# Minibinder edits against a Bacillales cupin domain-containing protein

The target is a cupin domain-containing protein from Bacillales.

Target sequence: MNLERLEQAFGSLVSPTPAQLRHALVSLSPCMEQLGPYIPEPLNLPYGRKVLFSTPHVEVVLIHLPTEQESIPHNHGDSFGWELVVSGTLTNMIYVQTNNENEVLRAQTTHVSTGEYYFVEPGEIHAIRNNGQSPVVSINVYSPPLRNCRQYCPFEPTT

Starting binder sequence: MKFRKGMTPSEFAIAVYELMKKLPGKSFEETFEANKFEFEMKRDEGYAEVTDKYGNSAEVYNPFV

A model of the two together, with the target as the first chain:
Amino acid sequence: MNLERLEQAFGSLVSPTPAQLRHALVSLSPCMEQLGPYIPEPLNLPYGRKVLFSTPHVEVVLIHLPTEQESIPHNHGDSFGWELVVSGTLTNMIYVQTNNENEVLRAQTTHVSTGEYYFVEPGEIHAIRNNGQSPVVSINVYSPPLRNCRQYCPFEPTT
Amino acid sequence: MKFRKGMTPSEFAIAVYELMKKLPGKSFEETFEANKFEFEMKRDEGYAEVTDKYGNSAEVYNPFV
């Protein structure tokens, strides 16, 4: 995986559709075994996050989610995207807002295995977690680049 | 988390992340503005350079995935 390959896949995209963005992401499949040197270690976050490539129209991010780690619930501003799992199995937790603007309830859980991908819908609120026994590595692409993402407080009733 | 004079970059970055977790409904930039941090966004690198009123500073990584 190098800058030339990323430029070929994403560099000419201008306001891409979800299908165009997915096609560009999937075109990287032959390069996935070359990711090892680029996998970010966690640095003051529960997971590693590295921007691999960015234009005014798209942002490509490499994620390293260690076992038992998770993100906070958040949205992606006005962006949509795709999340391709390169190794491990990602637990994707979808939330819905309550009548309280900063509070969310867990509504759905899905699992995304190696080689599978997940669409990030505009306005969707989610968190990711690694419930497996090995690290999760994913390539996430967004259009436009992430701006104004917000975090939310999960409402979790106590037992 | 308590911000104090003389925090290391790692201590400061962790404290900012913990603060973000306690301020739902705010964006990355809004968290910095609301707390009167000075910051410079390094969007192509996925972090912000953040400084508080005590002079503590660190690279604070974007937590959104």

All structures and binding outcomes here are computed predictions, not measurements.

## The loop after the first helix and the C-terminal tail

Would glutamine in place of the binder's Leu23 be considered an affinity-maturing edit?

Prediction: Yes, it matures affinity. Both residues hydrogen-bond to target Gln151 through their backbone, and binder Pro24 loses its packing against target Tyr152 and Cys153, so the contacts do not explain the gain. This mutant becomes the template, the best design so far, on which further edits are made and judged.

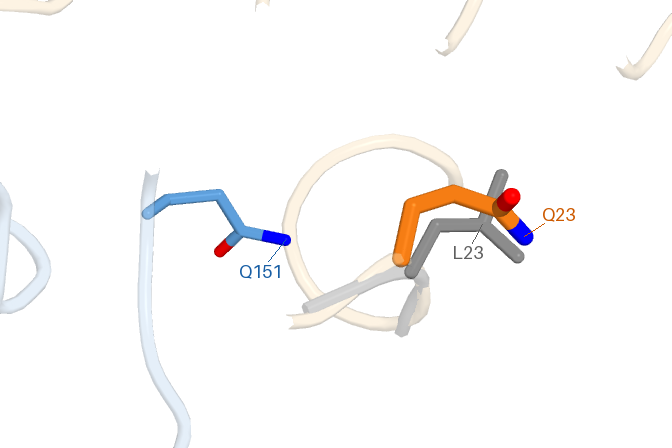
Glutamine in place of binder Leu23 beside target Gln151, with the old side chain gray, the new one orange and the target blue. Only one of the repeated predictions is pictured each time, with dashes for its possible hydrogen bonds; the text follows the consensus of the predictions, so the two can differ.

Before they go on the order sheet, do tyrosine in place of Lys26 and glutamine in place of Phe64 hurt the binder?

Prediction: Yes, binding suffers badly. In the template, Lys26 pairs backbone to backbone with target Gln151, while Phe64 rests against target His74, Cys149 and Gln151. The mutant cannot be placed reliably on the target. Losing the ring at 64 is a plausible cause, though neither edit is tested alone.

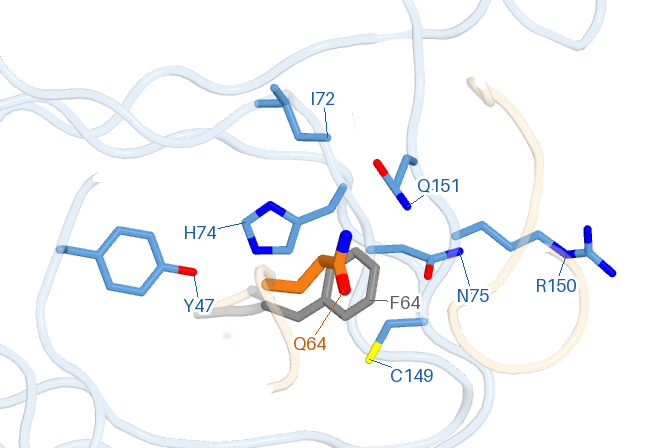
Glutamine in place of binder Phe64, near target His74, Cys149 and Gln151.

Isoleucine in place of Tyr17 and methionine in place of Glu45: good idea or bad idea for the binder?

Prediction: Bad idea; binding drops. Tyr17 lies against target Leu45 and Pro46, whereas binder Glu45 only grazes target Val51. The shorter isoleucine may cover less of that nonpolar patch, but the mutant's position is too uncertain to tell.

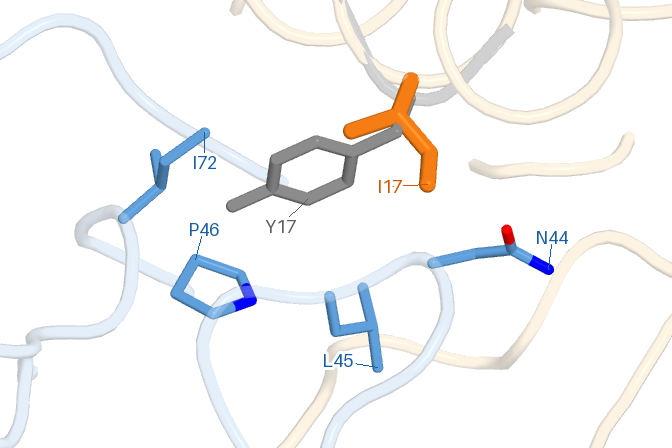
Isoleucine in place of binder Tyr17, near target Asn44, Leu45, Pro46 and Ile72.

Should a binder with asparagine in place of Glu29 and tyrosine in place of Val65 be considered a gain-of-binding mutant?

Prediction: No, it loses a great deal of binding, and no dependable complex emerges. Glu29 has no lasting target contact. Val65, the binder's last residue, nestles among target Tyr47, Ile63 and Ile128, with its backbone hydrogen-bonded to target His74, His76, Asn140 and Tyr142. Tyrosine is probably too bulky for this pocket.

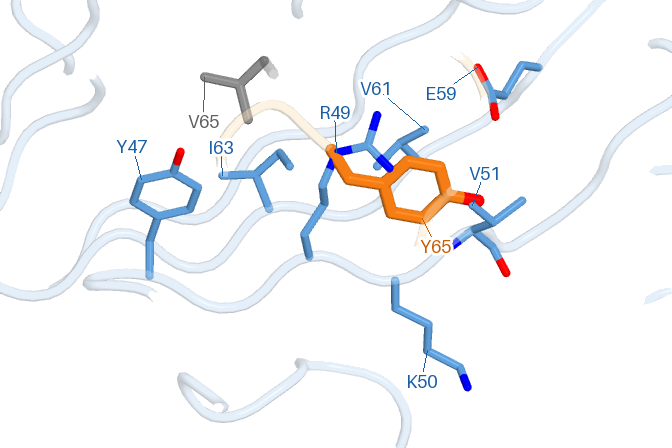
Tyrosine in place of binder Val65, laid onto the template's pose, near target Tyr47, Arg49, Val51 and Ile63.

Would tryptophan in place of Phe28 and glutamine in place of Val65 mature the binder's affinity?

Prediction: No, they erode affinity. Phe28 only brushes target Cys149, while Val65 occupies the pocket lined by target Tyr47, Ile63 and Ile128. The new contacts are uncertain. A longer, polar side chain may suit that lining poorly, although the tryptophan could also contribute.

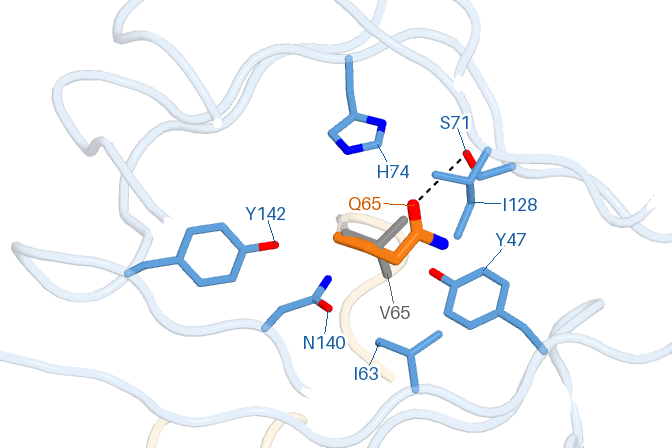
Glutamine in place of binder Val65, among target Tyr47, Ile63, His74 and Ile128.

Before ordering a binder with valine in place of Lys21 and tryptophan in place of Asn62, should we expect any harm to binding?

Prediction: Yes, binding suffers. Lys21 leans on target Ile72, and Asn62 lies against target Arg49, hydrogen-bonding to it through the backbone. Valine has less reach and tryptophan needs more room, but without a trustworthy model of the complex, the cause stays open.

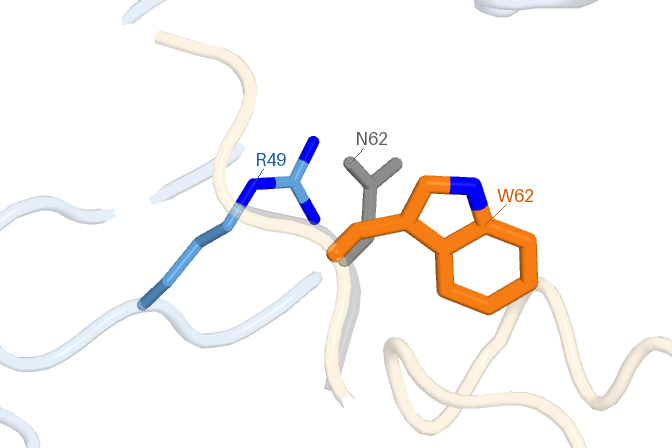
Tryptophan in place of binder Asn62, beside target Arg49.

## The second helix, the third strand and their neighbouring loops

Arginine in place of Lys26, phenylalanine in place of Glu30 and glutamate in place of Asp44: good idea or bad idea for the binder?

Prediction: Bad idea; binding drops sharply. The template has a backbone bond from Lys26 to target Gln151, a salt bridge from Glu30 to target Arg150 and a hydrogen bond from Asp44 to target Ser54. The mutant finds no clear placement. Phenylalanine cannot form that salt bridge, which may matter, though the conservative edits could share the blame.

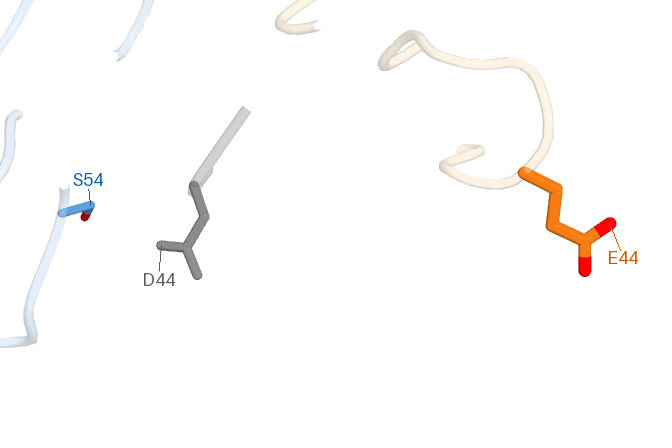
Glutamate in place of binder Asp44, laid onto the template's pose, beside target Ser54.

Should a binder with glutamate in place of Tyr61 and tyrosine in place of Phe64 count as a gain-of-binding mutant?

Prediction: Yes, it gains binding by a wide margin. Tyr61 touches only target Leu45, while glutamate also reaches target Leu43 and hydrogen-bonds to the backbone of target Asn44 and Leu45. Tyr64 keeps a ring against target His74 and Cys149 and adds a hydrogen bond to target Gln151.

Elsewhere, binder Thr31 now bonds to that same glutamine, and binder Pro24 regains target Tyr152 and Cys153. Adding polar bonds while preserving packing probably explains the gain. Both edits enter the template.

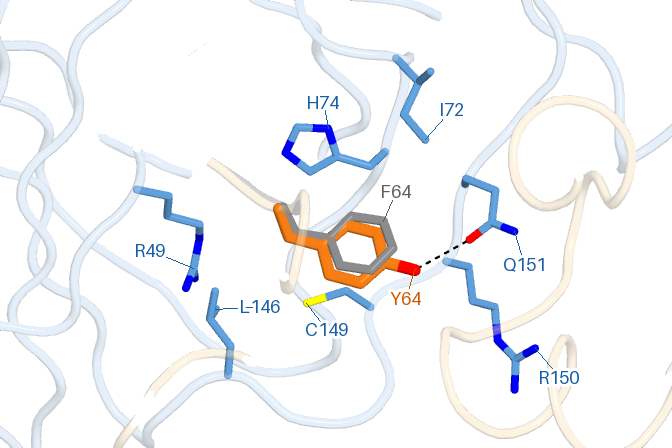
Tyrosine in place of binder Phe64, near target Arg49, His74, Cys149 and Gln151.

Before the order goes in, do isoleucine in place of Thr31, leucine in place of Asp44 and methionine in place of Glu61 hurt the binder?

Prediction: Yes, binding suffers severely, and the bound arrangement is unresolved. Thr31 hydrogen-bonds to target Gln151, Asp44 to target Ser54, and Glu61 to the target backbone at Asn44 and Leu45. The nonpolar replacements cannot reproduce these bonds, and their combined loss may be the cause.

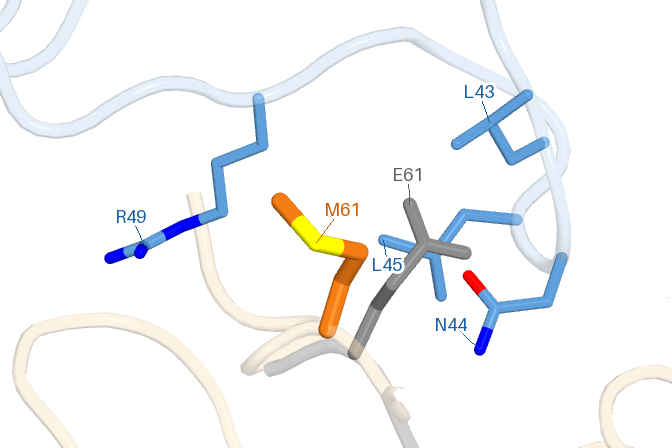
Methionine in place of binder Glu61, near target Leu43, Asn44, Leu45 and Arg49.

Tyrosine in place of Phe28 and leucine in place of Tyr64: good idea or bad idea for the binder?

Prediction: Bad idea; binding falls steeply. Phe28 merely skims target Cys149 and Gln151, whereas Tyr64 sits against target His74 and Cys149 and bonds to Gln151. No reliable new contacts can be read. Leucine, like the earlier glutamine, lacks a ring, which suggests an aromatic preference at 64, though both mutants carry another edit.

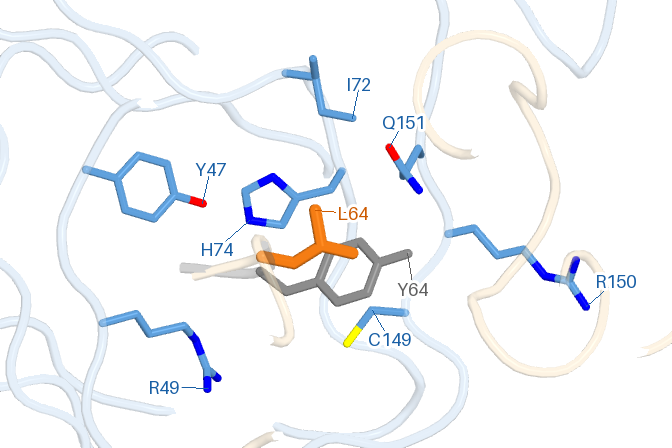
Leucine in place of binder Tyr64, near target His74, Cys149 and Gln151.

Is a binder with methionine in place of Pro63 and tyrosine in place of Val65 a gain-of-binding mutant?

Prediction: No, it loses binding heavily and has no convincing fit on the target. Pro63 contacts target Leu45 and bonds through its backbone to target Tyr47. Methionine may loosen the tail that proline stiffens, while tyrosine again probably crowds the pocket that holds Val65.

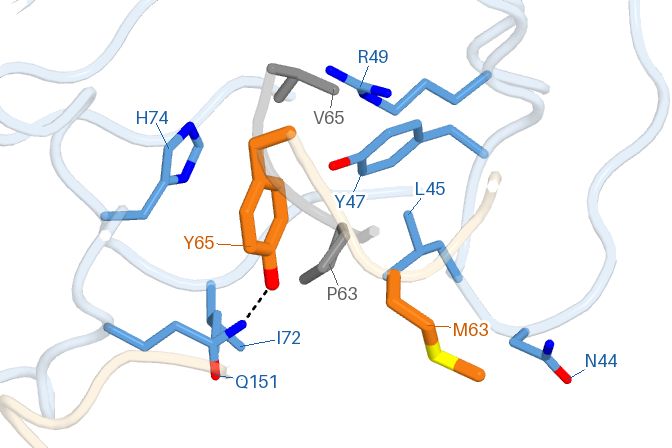
Tyrosine in place of binder Val65 and methionine in place of binder Pro63, near target Leu45, Tyr47, Arg49 and His74.

Would threonine in place of Ser27 and methionine in place of Phe28 be affinity-maturing edits to the binder?

Prediction: Yes, they mature affinity. Threonine keeps serine's contact with target Asn148 and adds target Arg150, perhaps through its extra methyl group. Met28, like phenylalanine, only grazes target Cys149 and Gln151, while binder Met20 gains packing against that glutamine. A snugger local fit is plausible, though the credit cannot be divided. Both edits join the template.

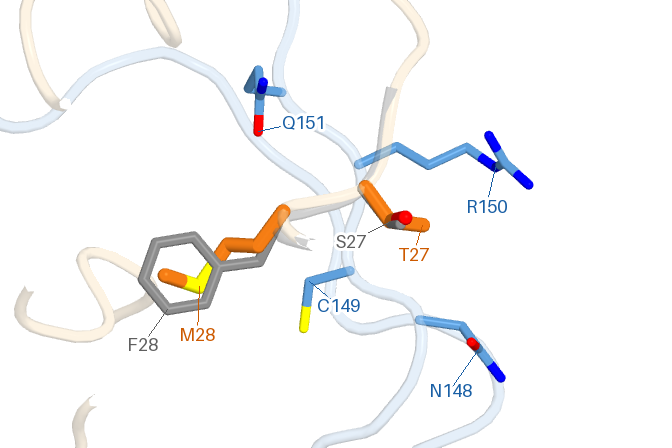
Threonine in place of binder Ser27 and methionine in place of binder Phe28, beside target Asn148, Cys149, Arg150 and Gln151.

## Around target Asn44, Arg49 and Gln151

Would glutamate in place of the binder's Asn62 be considered affinity-maturing?

Prediction: No, affinity stays about flat. Glutamate keeps the backbone bond to target Arg49 and turns packing against it into a salt bridge. However, binder Gln23 and Thr31 lose their hydrogen bonds to target Gln151, which may offset the new attraction. The template keeps Asn62.

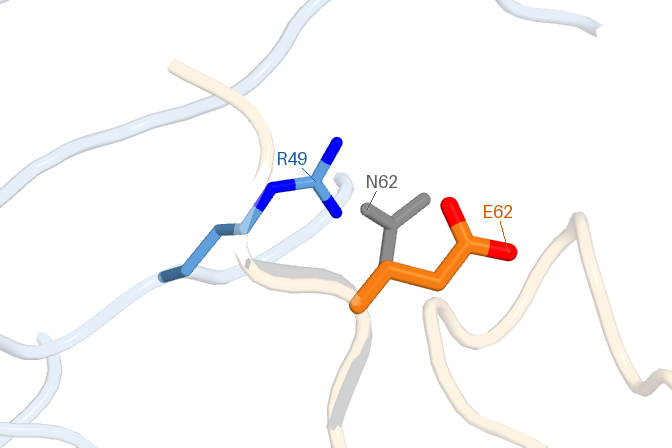
Glutamate in place of binder Asn62, beside target Arg49.

Before it goes on the order sheet, does tyrosine in place of the binder's Asn62 hurt binding?

Prediction: No, it is essentially neutral. Tyrosine gives up asparagine's backbone bond and packing with target Arg49, making only glancing contact with target Leu45 and Arg49. Those lost contacts seem dispensable here, and a ring is evidently tolerated. The template is unchanged.

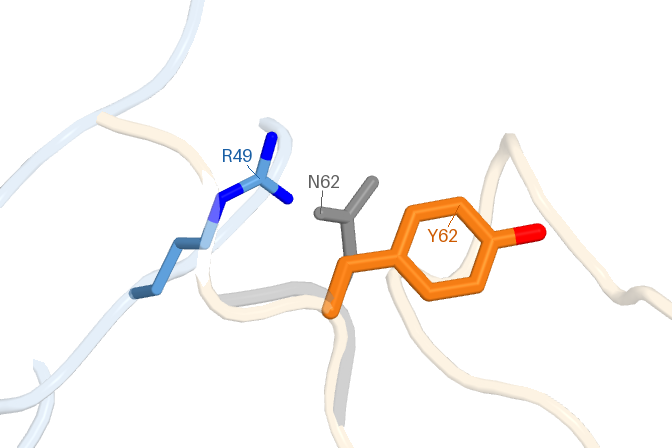
Tyrosine in place of binder Asn62, beside target Arg49.

Tyrosine in place of the binder's Glu61: good idea or bad idea for binding?

Prediction: Bad idea; binding drops. Tyrosine retains contact with target Leu45 but loses target Leu43 and the hydrogen bonds to that loop's backbone. Binder Met20 and Pro63 also lose packing against target Gln151 and Leu45, respectively. This lone reversion isolates glutamate's advantage over tyrosine, probably because a carboxylate readily accepts bonds from backbone amides.

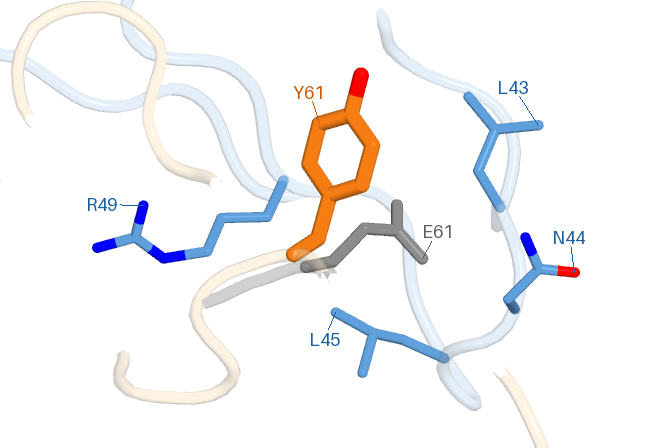
Tyrosine in place of binder Glu61, near target Leu43, Asn44, Leu45 and Arg49.

Should a binder with serine in place of Gln23, tyrosine in place of Arg43 and proline in place of Glu61 be considered a gain-of-binding mutant?

Prediction: Yes, it gains binding. Ser23 preserves the backbone bond to target Gln151. Tyr43 rests on target Arg147 as arginine does, but without bringing positive charges together. Pro61 gives up glutamate's hydrogen bonds and fits against target Asn44 and Leu45.

Binder Val65 gains a backbone bond to target Tyr142, while binder Met20 and Pro63 lose some packing. Relief of charge repulsion and proline's rigidity may outweigh the losses, but no edit is isolated. All three pass into the template.

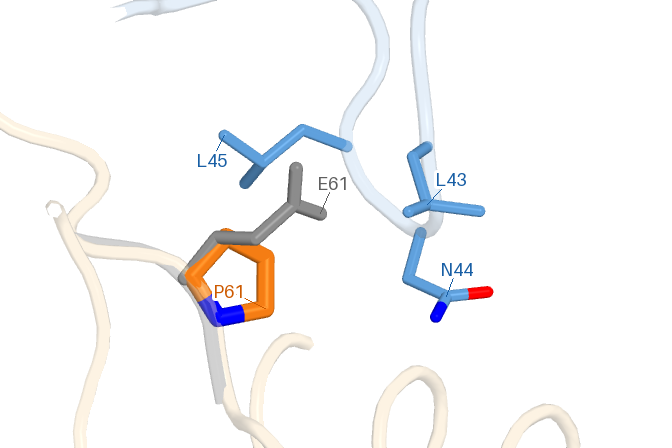
Proline in place of binder Glu61, beside target Leu43, Asn44 and Leu45.

Would serine in place of Ile14 and proline in place of Gly25 mature the binder's affinity?

Prediction: No, they erode affinity. Ile14 packs against target Asn44, which serine hardly reaches. Gly25 makes backbone bonds to target Arg150 and Gln151; proline exchanges them for packing against target Glu101, Asn102 and Tyr152. Binder Met20 and Ser23 also lose their bonds to target Gln151. Proline has no amide hydrogen and little backbone freedom, so it probably distorts this loop.

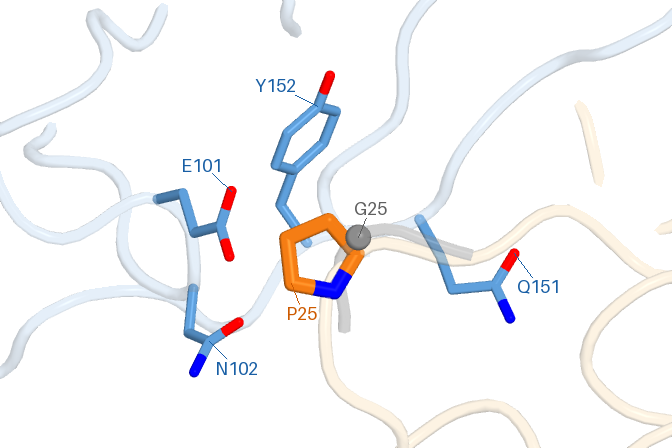
Proline in place of binder Gly25, near target Glu101, Asn102, Gln151 and Tyr152.

Before we order them, do glutamate in place of Ser10 and phenylalanine in place of Asn62 hurt the binder?

Prediction: Yes, binding suffers greatly. Glu10 touches target Asn44 without serine's hydrogen bond. Phe62 still lies against target Arg49, but its backbone bond moves to target Tyr47. Binder Tyr64 switches its hydrogen bond from target Gln151 to the backbone of target Cys149, and binder Pro61 loses target Asn44. The tail appears to shift. Since tyrosine is tolerated at 62, a ring there is unlikely to be the whole explanation.

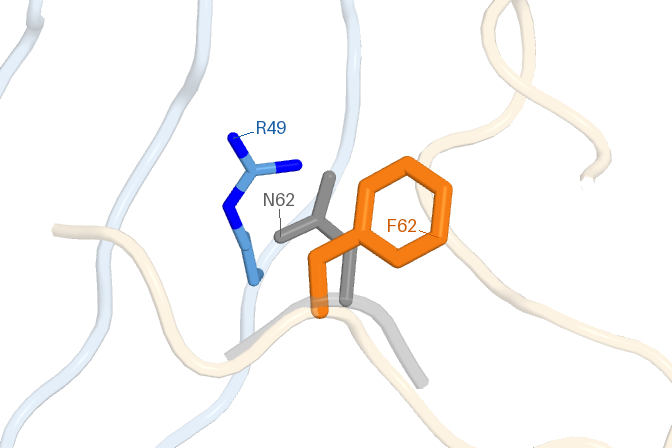
Phenylalanine in place of binder Asn62, beside target Arg49.

## The whole interface

The best design carries Ser23, Thr27, Met28, Tyr43, Pro61 and Tyr64. It is predicted to bind far better than the starting binder, and its interface is modelled with confidence.

Final binder sequence: MKFRKGMTPSEFAIAVYELMKKSPGKTMEETFEANKFEFEMKYDEGYAEVTDKYGNSAEVPNPYV

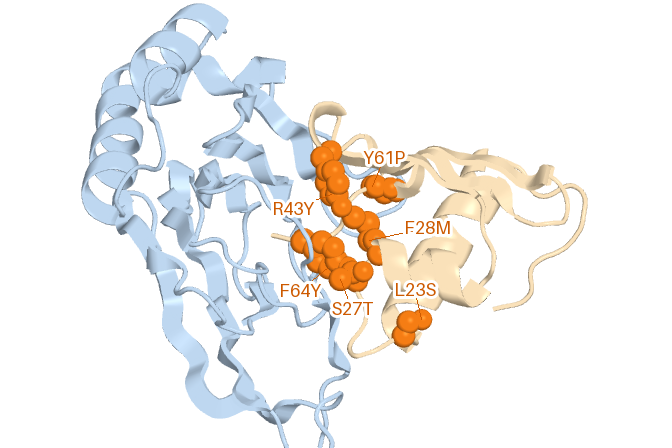
The whole final complex, with the target pale blue, the binder pale orange and the side chains that differ from the start as orange spheres.

The predictions favor a binder tail with Pro63, an aromatic residue at 64 and a small, nonpolar Val65 in the pocket of target Tyr47, Ile63 and Ile128. Tyrosine at 64 offers both packing and a hydrogen bond to target Gln151. At binder position 61, glutamate is favored over tyrosine, and proline works alongside its companion edits. Position 62 accepts glutamate or tyrosine without benefit.

They also favor a binder loop whose backbone bonds to target Arg150 and Gln151, with glycine at 25 and Thr27, Glu30 and Thr31 nearby. The best design has a polar residue at 23, an uncharged one at 43 facing target Arg147, and Asp44 bonded to target Ser54. Its Ser10, Ile14 and Tyr17 meet the target loop from Asn44 to Pro46.

The predictions disfavor bulky or polar residues at binder position 65, loss of the ring at 64, proline at 25, and nonpolar replacements for side chains that form the salt bridge or hydrogen bonds at 30, 31 and 44. These cautions are inferred from mutants with several edits, so each position's share remains uncertain.